The target is a cupin domain-containing protein from Lactobacillaceae, and the sequence shown may be a single domain of it.

Target sequence: MRLDLKNLINYHDEQISSRFLSDKIGTSAPLTLYAFAANETISNEVSQLQKVFMVLEGQLQVSYATTEREEIATAGELIIVPANEAHNLKALTPCKYFQLELPSNN

Its site lies mainly near the N-terminus, running from helical Asn7 through a loop (Leu8 to Gln15) into a strand (Ile16 to Arg19), with Glu40 on another strand. The binder is a 69-residue minibinder.

Starting binder: DEEVRRSRRGFYRLRKDPNVRLEAKLSVEPVDADTARVTLLYEETVAGETIEQQSIFLLPREELPDIKV

Co-folded model of the target and the binder:
């Protein structure tokens, strides 16, 4: 199975679009495709699973409330957020990314 | 209120898009007495290809009965 992820989701102005892909792929791990319009945010996210953000296009900022850190990724780059680590997301440009949630060894 | 007004604008822009067809309200979660968080599933056709995706909106609870899927 081959998936052209950038063409599986579309942007819409002033909103965040998402598409759950786990069932299509046949996996129990939560796999979600996102498209953020510029400057859209998701705040106060936390998961008991490790999150992997794989950026497909644009610029994604991940920031951490407790440590005042931020990380920015572009196409081909990946950001890993540890389980139970509260974080915020912001698209610095129109941004598509793929989110995977996995058990972690920590 | 600012966040709700912005989200409501996004919803009505999506609803008016001729390439979009609303399919389902996947979830409706009260946020407070006046506002609900609504997850909408919809189809979109672009360049002859149809995809199904979802968006989350903050909407006045009084407007929810007028949303037809």
């Amino acid at each position: 199975m081959r998936l052209d992820l950038k063409n599986l989701i579309n942007y819409h102005d002033e909103q965040i679009s998402s598409r759950f892909l786990s069932d299509k792929i046949g996996t129990s791990a939560p796999l979600t495709l996102y498209a953020f319009a510029a400057n859209e945010t998701i705040s106060n996210e936390v998961s008991q699973l490790q999150k992997v953000f794989m950026v497909l296009e644009g610029q994604l900022q991940v920031s951490y409330a407790t440590t005042e850190r931020e990380e920015i990724a572009t196409a081909g780059e990946l950001i890993i957020v540890p389980a139970n680590e509260a974080h915020n997301l912001k698209a610095l440009t129109p941004c598509k990314y793929f989110q995977l949630e996995l058990p972690s060894n920590n | 209120d600012e966040e709700v007004r912005r989200s409501r604008r996004g919803f009505y822009r999506l609803r008016k898009d001729p390439n979009v067809r609303l399919e389902a309200k996947l979830s409706v979660e009260p946020v407070d007495a006046d506002t609900a968080r609504v997850t909408l599933l919809y189809e979109e056709t672009v360049a002859g290809e149809t995809i199904e995706q979802q968006s989350i909106f903050l909407l006045p609870r009084e407007e929810l009965p007028d949303i037809k899927v």

The binder meets the site with its first helix and its second and third strands. All structures and binding outcomes here are computational estimates, and none has been measured. Each design is compared with the parent, the best design so far, and mutations always refer to the binder.

Glu44→Gln makes the design far less likely to bind, by the model. In the parent, this second-strand glutamate lies against the target's Asn10 and hydrogen bonds to its His12. With glutamine, no reliable complex is predicted. The side chains are nearly the same size, so the likely cause is the lost charge or the replacement of an acceptor oxygen by a donor group.

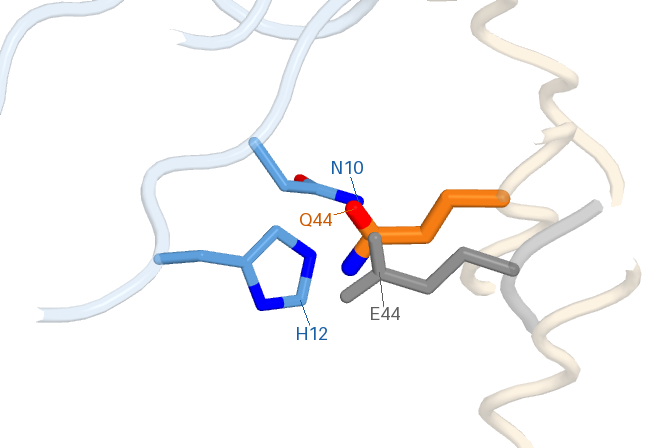
Glu44→Gln is laid onto the parent's pose beside target Asn10 and His12, with the old side chain gray, the new one orange and target residues blue. Here and below, any dashes link polar atoms that lie close in one sampled model; the text goes by what most predictions agree on, which may be fewer bonds.

Gly10→Ala raises predicted affinity. The helix glycine only grazes the target's Gln15, whereas alanine rests against target Glu14, and the binder's Arg13 gains contact with target Asp13. The methyl group probably adds packing surface and steadies the helix. This design becomes the parent.

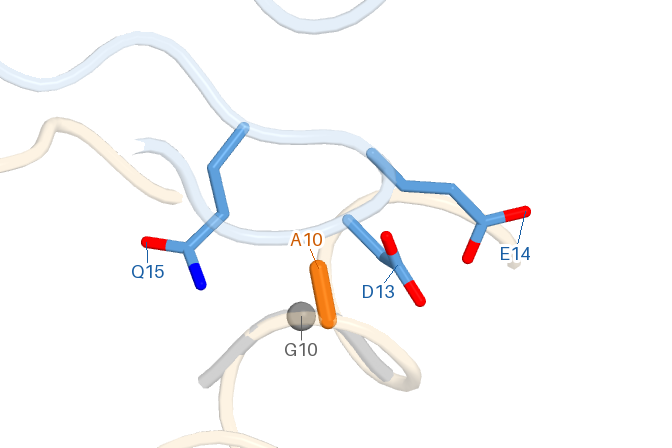
Gly10→Ala is shown with target Asp13, Glu14 and Gln15.

With Glu44→Lys, predicted affinity falls sharply. The parent's glutamate now hydrogen bonds to both Asn10 and His12 of the target, while the lysine variant has no dependable placement. Lysine reverses the charge and cannot accept hydrogen bonds, which plausibly leaves those partners unsatisfied.

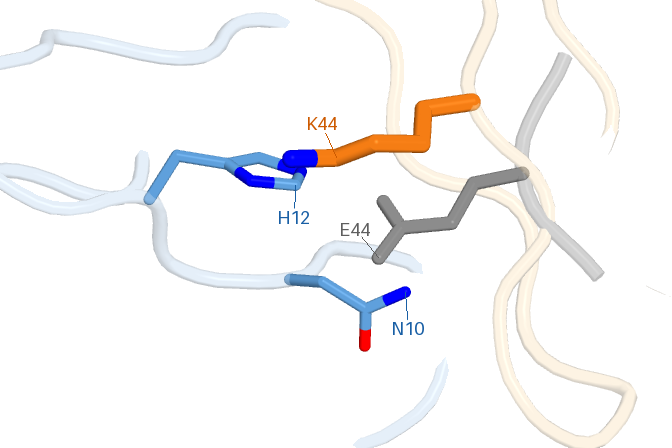
Glu44→Lys is laid onto the parent's pose near target Asn10 and His12.

Glu44→Arg is far inferior by the score, and the model again cannot settle on a complex. Arginine offers hydrogen-bond donors on a bulky, positive group. Its result supports the inference that the target's Asn10 and His12 favor a negatively charged acceptor.

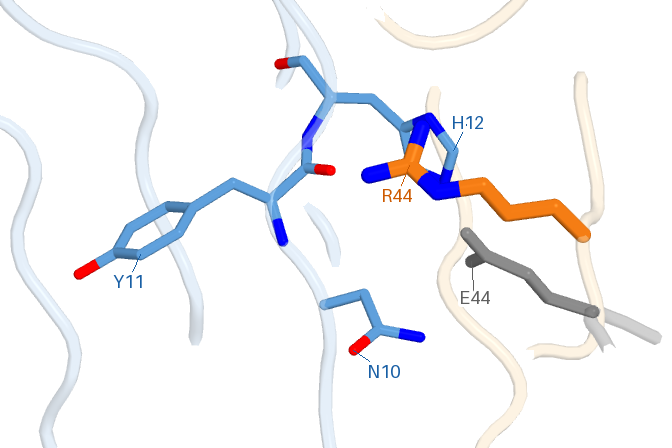
Glu44→Arg is laid onto the parent's pose near target Asn10, Tyr11 and His12.

Phe57→Trp is expected to reduce affinity greatly. Phenylalanine, on the third strand, lies against the target's Gln15, but with tryptophan the binding arrangement becomes uncertain. The larger ring system may fit this space poorly.

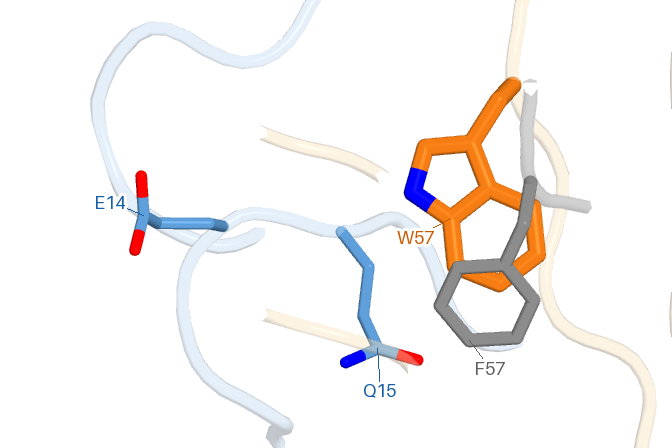
Phe57→Trp is shown with target Glu14 and Gln15.

Arg9→Phe/Leu14→Met lowers predicted affinity. Phenylalanine cannot keep the arginine's salt bridge to target Glu14 and finds no lasting partner. Methionine gives up the leucine's packing on target His12 and merely brushes Gln15. The binder's Arg6 and Arg13 also lose packing against the target's Glu14 and Asp13, respectively, although its Gln54 gains a hydrogen bond to target Ser18. The helix seems to loosen its hold, but either mutation could be responsible.

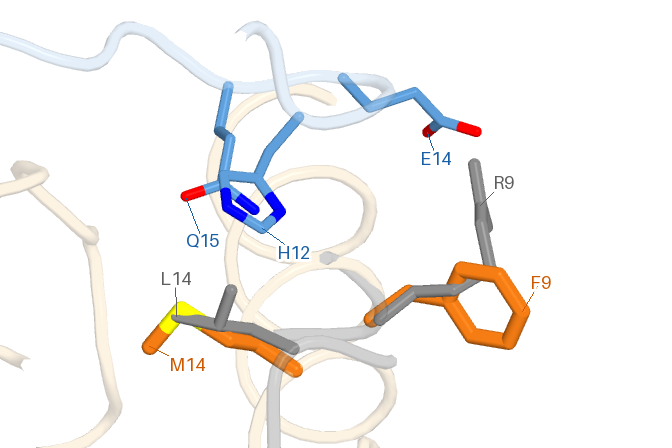
Arg9→Phe/Leu14→Met is shown with target His12, Glu14 and Gln15.

After Gln53→Asn, the binder is much less likely to bind, by the model. The third-strand glutamine hydrogen bonds to the target's Ser17 and to the backbone of its Asn10. Asparagine holds the same amide closer to the main chain, perhaps in an awkward spot. No trustworthy complex emerges, so the contacts cannot establish the cause.

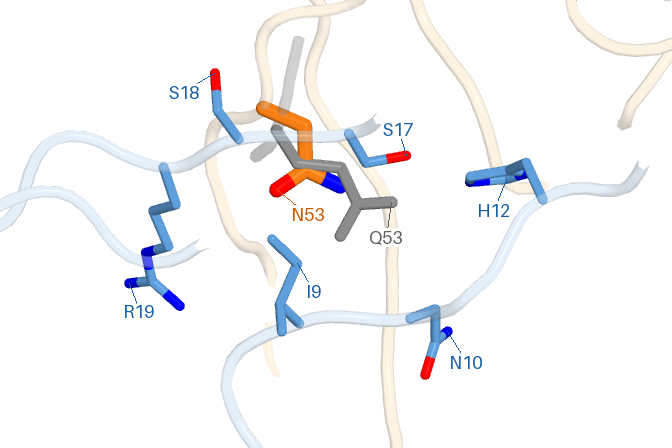
Gln53→Asn is shown with target Ile9, Asn10, His12 and Ser17 to Arg19.

Arg13→His/Phe57→Gln is inferior by the score. Histidine preserves the arginine's packing on target Asp13 but not its salt bridge to Glu14, and glutamine scarcely reaches target Gln15, where the ring used to rest. The binder's Ala10 and Leu14 pick up contacts with that Gln15. Meanwhile its Ile51 leaves target Ile9, and its Gln53 loses its hydrogen bonds. The interface appears to shift, though the two mutations cannot be judged separately.

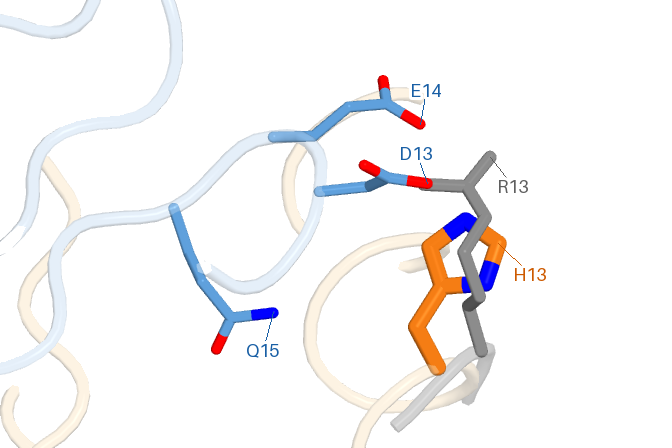
Arg13→His is shown with target Asp13, Glu14 and Gln15.

Predicted affinity drops steeply with Phe57→Leu. The ring's contact with target Gln15 gives way to a complex that the model cannot place with any certainty. Leucine is hydrophobic too, so this position probably depends on phenylalanine's particular size and flat shape.

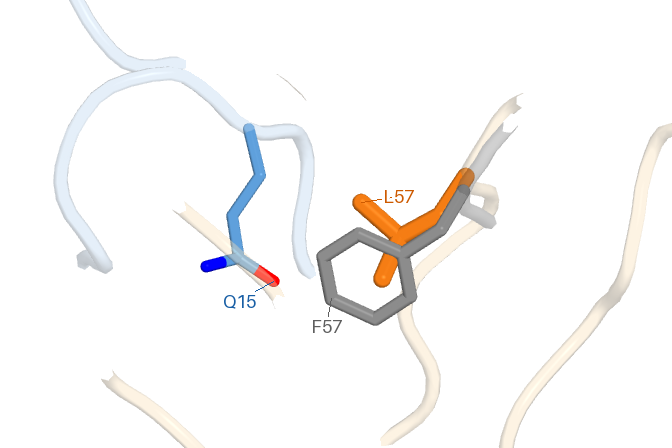
Phe57→Leu is shown with target Gln15.

Glu44→Ser/Gln53→Leu is expected to reduce affinity severely, and yields no credible binding geometry. Serine is short and uncharged where glutamate reached the target's Asn10 and His12. Leucine cannot reproduce the glutamine's hydrogen bonds to the target's Ser17 and Asn10 backbone. Losing Glu44 could be enough, so little is learned about leucine.

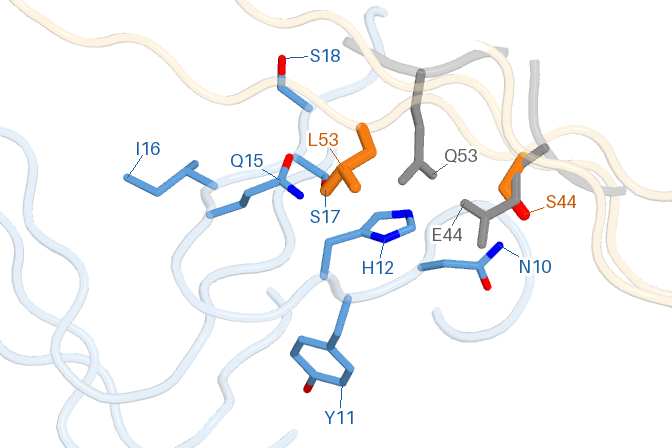
Glu44→Ser/Gln53→Leu is laid onto the parent's pose near target Asn10 to His12 and Gln15 to Ser18.

Glu23→Val/Gln53→Ala is superior by the score. Position 23, on the first strand, has no persistent target contact before or after. Alanine surrenders the glutamine's hydrogen bonds and only skims target Ser18, so those bonds are dispensable here. The binder's Tyr42 gains a hydrogen bond to target Gln15, and its Val46 packs against target Asn7 and Ile9, while its Ile51 loses contact with that Ile9. A small side chain may let the strands settle differently, or valine may stabilize the binder's sheet. Both mutations pass into the new parent.

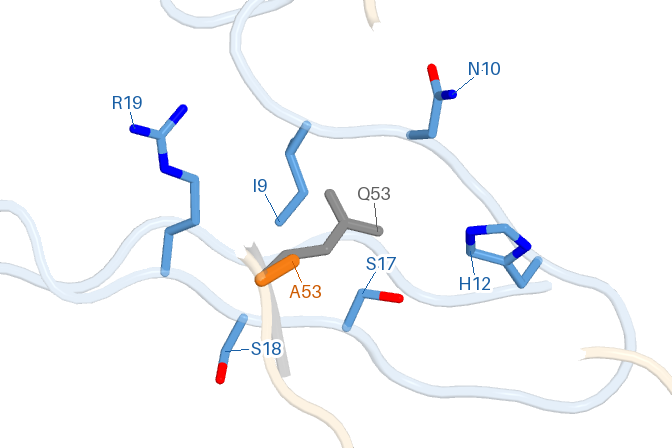
Gln53→Ala is shown with target Ile9, Asn10, His12 and Ser17 to Arg19.

Glu44→Gln/Glu52→Leu leaves the design far less likely to bind, by the model, with no well-defined complex. In the parent, Glu52 makes only glancing contact with target Arg19, while Glu44 still bonds to the target's Asn10 and His12. Glutamine at 44 was very damaging alone and probably accounts for much of this result.

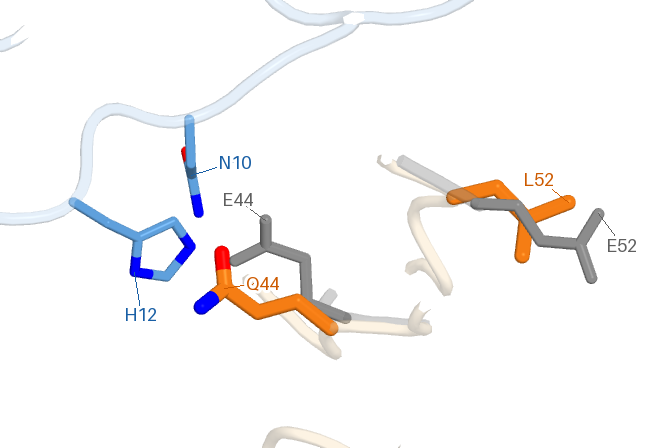
Glu44→Gln/Glu52→Leu is laid onto the parent's pose near target Asn10 and His12.

With Arg9→His, predicted affinity falls. The salt bridge to target Glu14 becomes a hydrogen bond, and the binder's Arg13 gains a salt bridge to target Asp13 that does not make up the difference. Histidine is shorter and mostly neutral, so it is probably a poorer partner for the carboxylate.

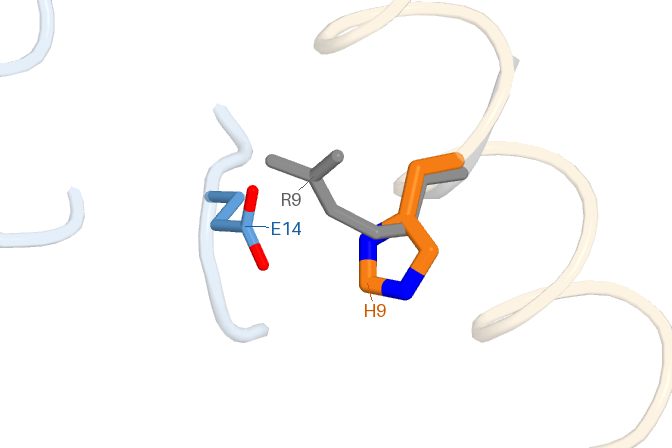
Arg9→His is shown with target Glu14.

Ala47→Leu/Gln54→Asp is much inferior by the score. The parent's loop alanine sits against target Asn7, and its Gln54 both packs on target Ser18 and pairs with it backbone to backbone. The variant cannot be positioned reliably. Leucine might crowd the loop, or aspartate, a poor strand former, might disturb the pairing.

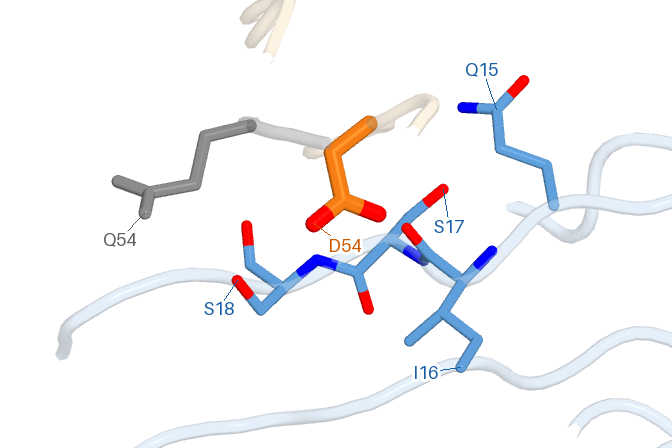
Gln54→Asp is laid onto the parent's pose near target Gln15 to Ser18.

Arg13→Gln/Ser55→Gly is expected to reduce affinity. Arginine packs on target Asp13, hydrogen bonds to its backbone and forms a salt bridge with Glu14, whereas glutamine keeps just a faint touch on Asp13. The third-strand serine packs on target Gln15 and hydrogen bonds to it and to the Ile16 backbone, but glycine hardly meets either. The binder's Gln54 also stops packing on target Ser18. Both mutations remove polar contacts, and either could explain the decline.

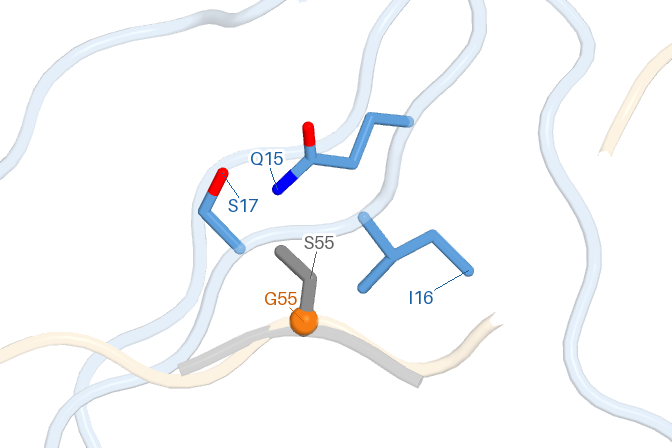
Ser55→Gly is shown with target Gln15, Ile16 and Ser17.

Arg9→Lys/Arg13→Lys is less likely to bind, by the model, despite preserving charge. Both arginines form salt bridges with target Glu14. The binder's Lys9 only just reaches that residue, and its Lys13 pairs with target Asp13 instead. Arginine's length and broad guanidinium group seem to matter at one or both positions.

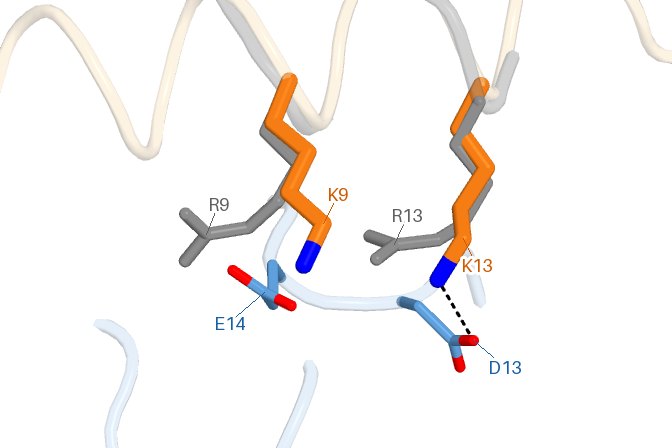
Arg9→Lys/Arg13→Lys is shown with target Asp13 and Glu14.

Ala10→Pro/Glu44→Leu brings a large fall in predicted affinity and leaves the complex unresolved. Proline may distort the helix where alanine rests on target Glu14, and leucine cannot hydrogen bond to the target's Asn10 or His12. Either change could suffice.

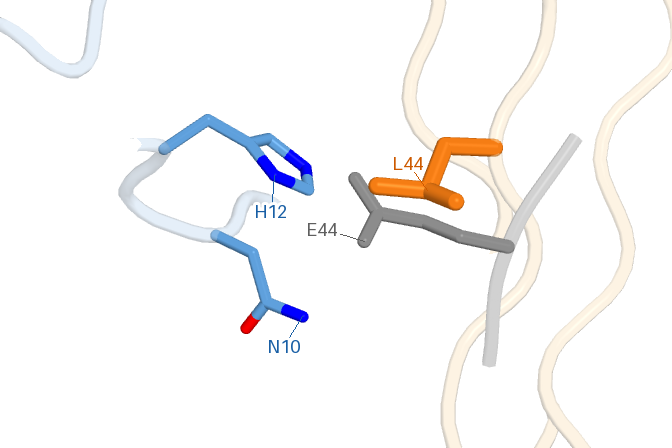
Glu44→Leu is laid onto the parent's pose near target Asn10 and His12.

Val46→Ala/Ile56→Glu is expected to enhance affinity. The second-strand valine contacts the target's Asn7, Ile9 and Asn10, whereas alanine packs on its Leu8, and the binder's Thr45 gains a backbone hydrogen bond to target Asn10. On the third strand, isoleucine has no stable target contact and glutamate lightly touches target Ile16. The smaller residue at 46 may let the backbone approach more closely, though neither mutation is tested alone. Both are kept.

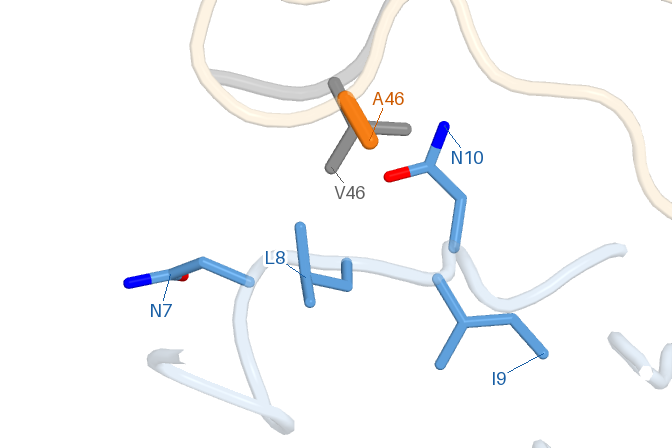
Val46→Ala is shown with target Asn7, Leu8, Ile9 and Asn10.

This design, carrying Gly10→Ala/Glu23→Val/Val46→Ala/Gln53→Ala/Ile56→Glu, is the best overall. It is far superior to the start by the score, and its interface is predicted with confidence.

Final binder: DEEVRRSRRAFYRLRKDPNVRLVAKLSVEPVDADTARVTLLYEETAAGETIEAQSEFLLPREELPDIKV

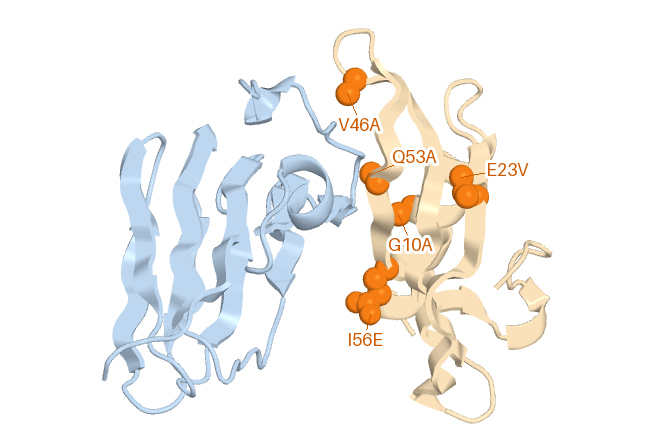
The final complex is shown with the target pale blue, the binder pale orange and side chains that differ from the start as orange spheres.

For this target, the predictions favor a glutamate at binder position 44, hydrogen bonding to the target's Asn10 and His12, and a phenylalanine at 57 against its Gln15. On the helix they favor arginines at 9 and 13 facing the target's acidic Asp13 and Glu14, with alanine at 10. The final model also has the binder's Arg6 forming salt bridges with target Glu14 and Glu40, and its Leu14 and Tyr42 packing on target His12. The binder's Tyr42 and Ser55 supply hydrogen bonds to the target's Gln15 to Ser17 stretch, and its Gln54 pairs with the backbone of target Ser18. Alanines suit positions 46 and 53, although each arrives with a second mutation. The predictions argue most strongly against neutral or positive replacements at 44, tryptophan or leucine at 57, and asparagine at 53, and more moderately against exchanging the arginines at 9 and 13, even for a pair of lysines.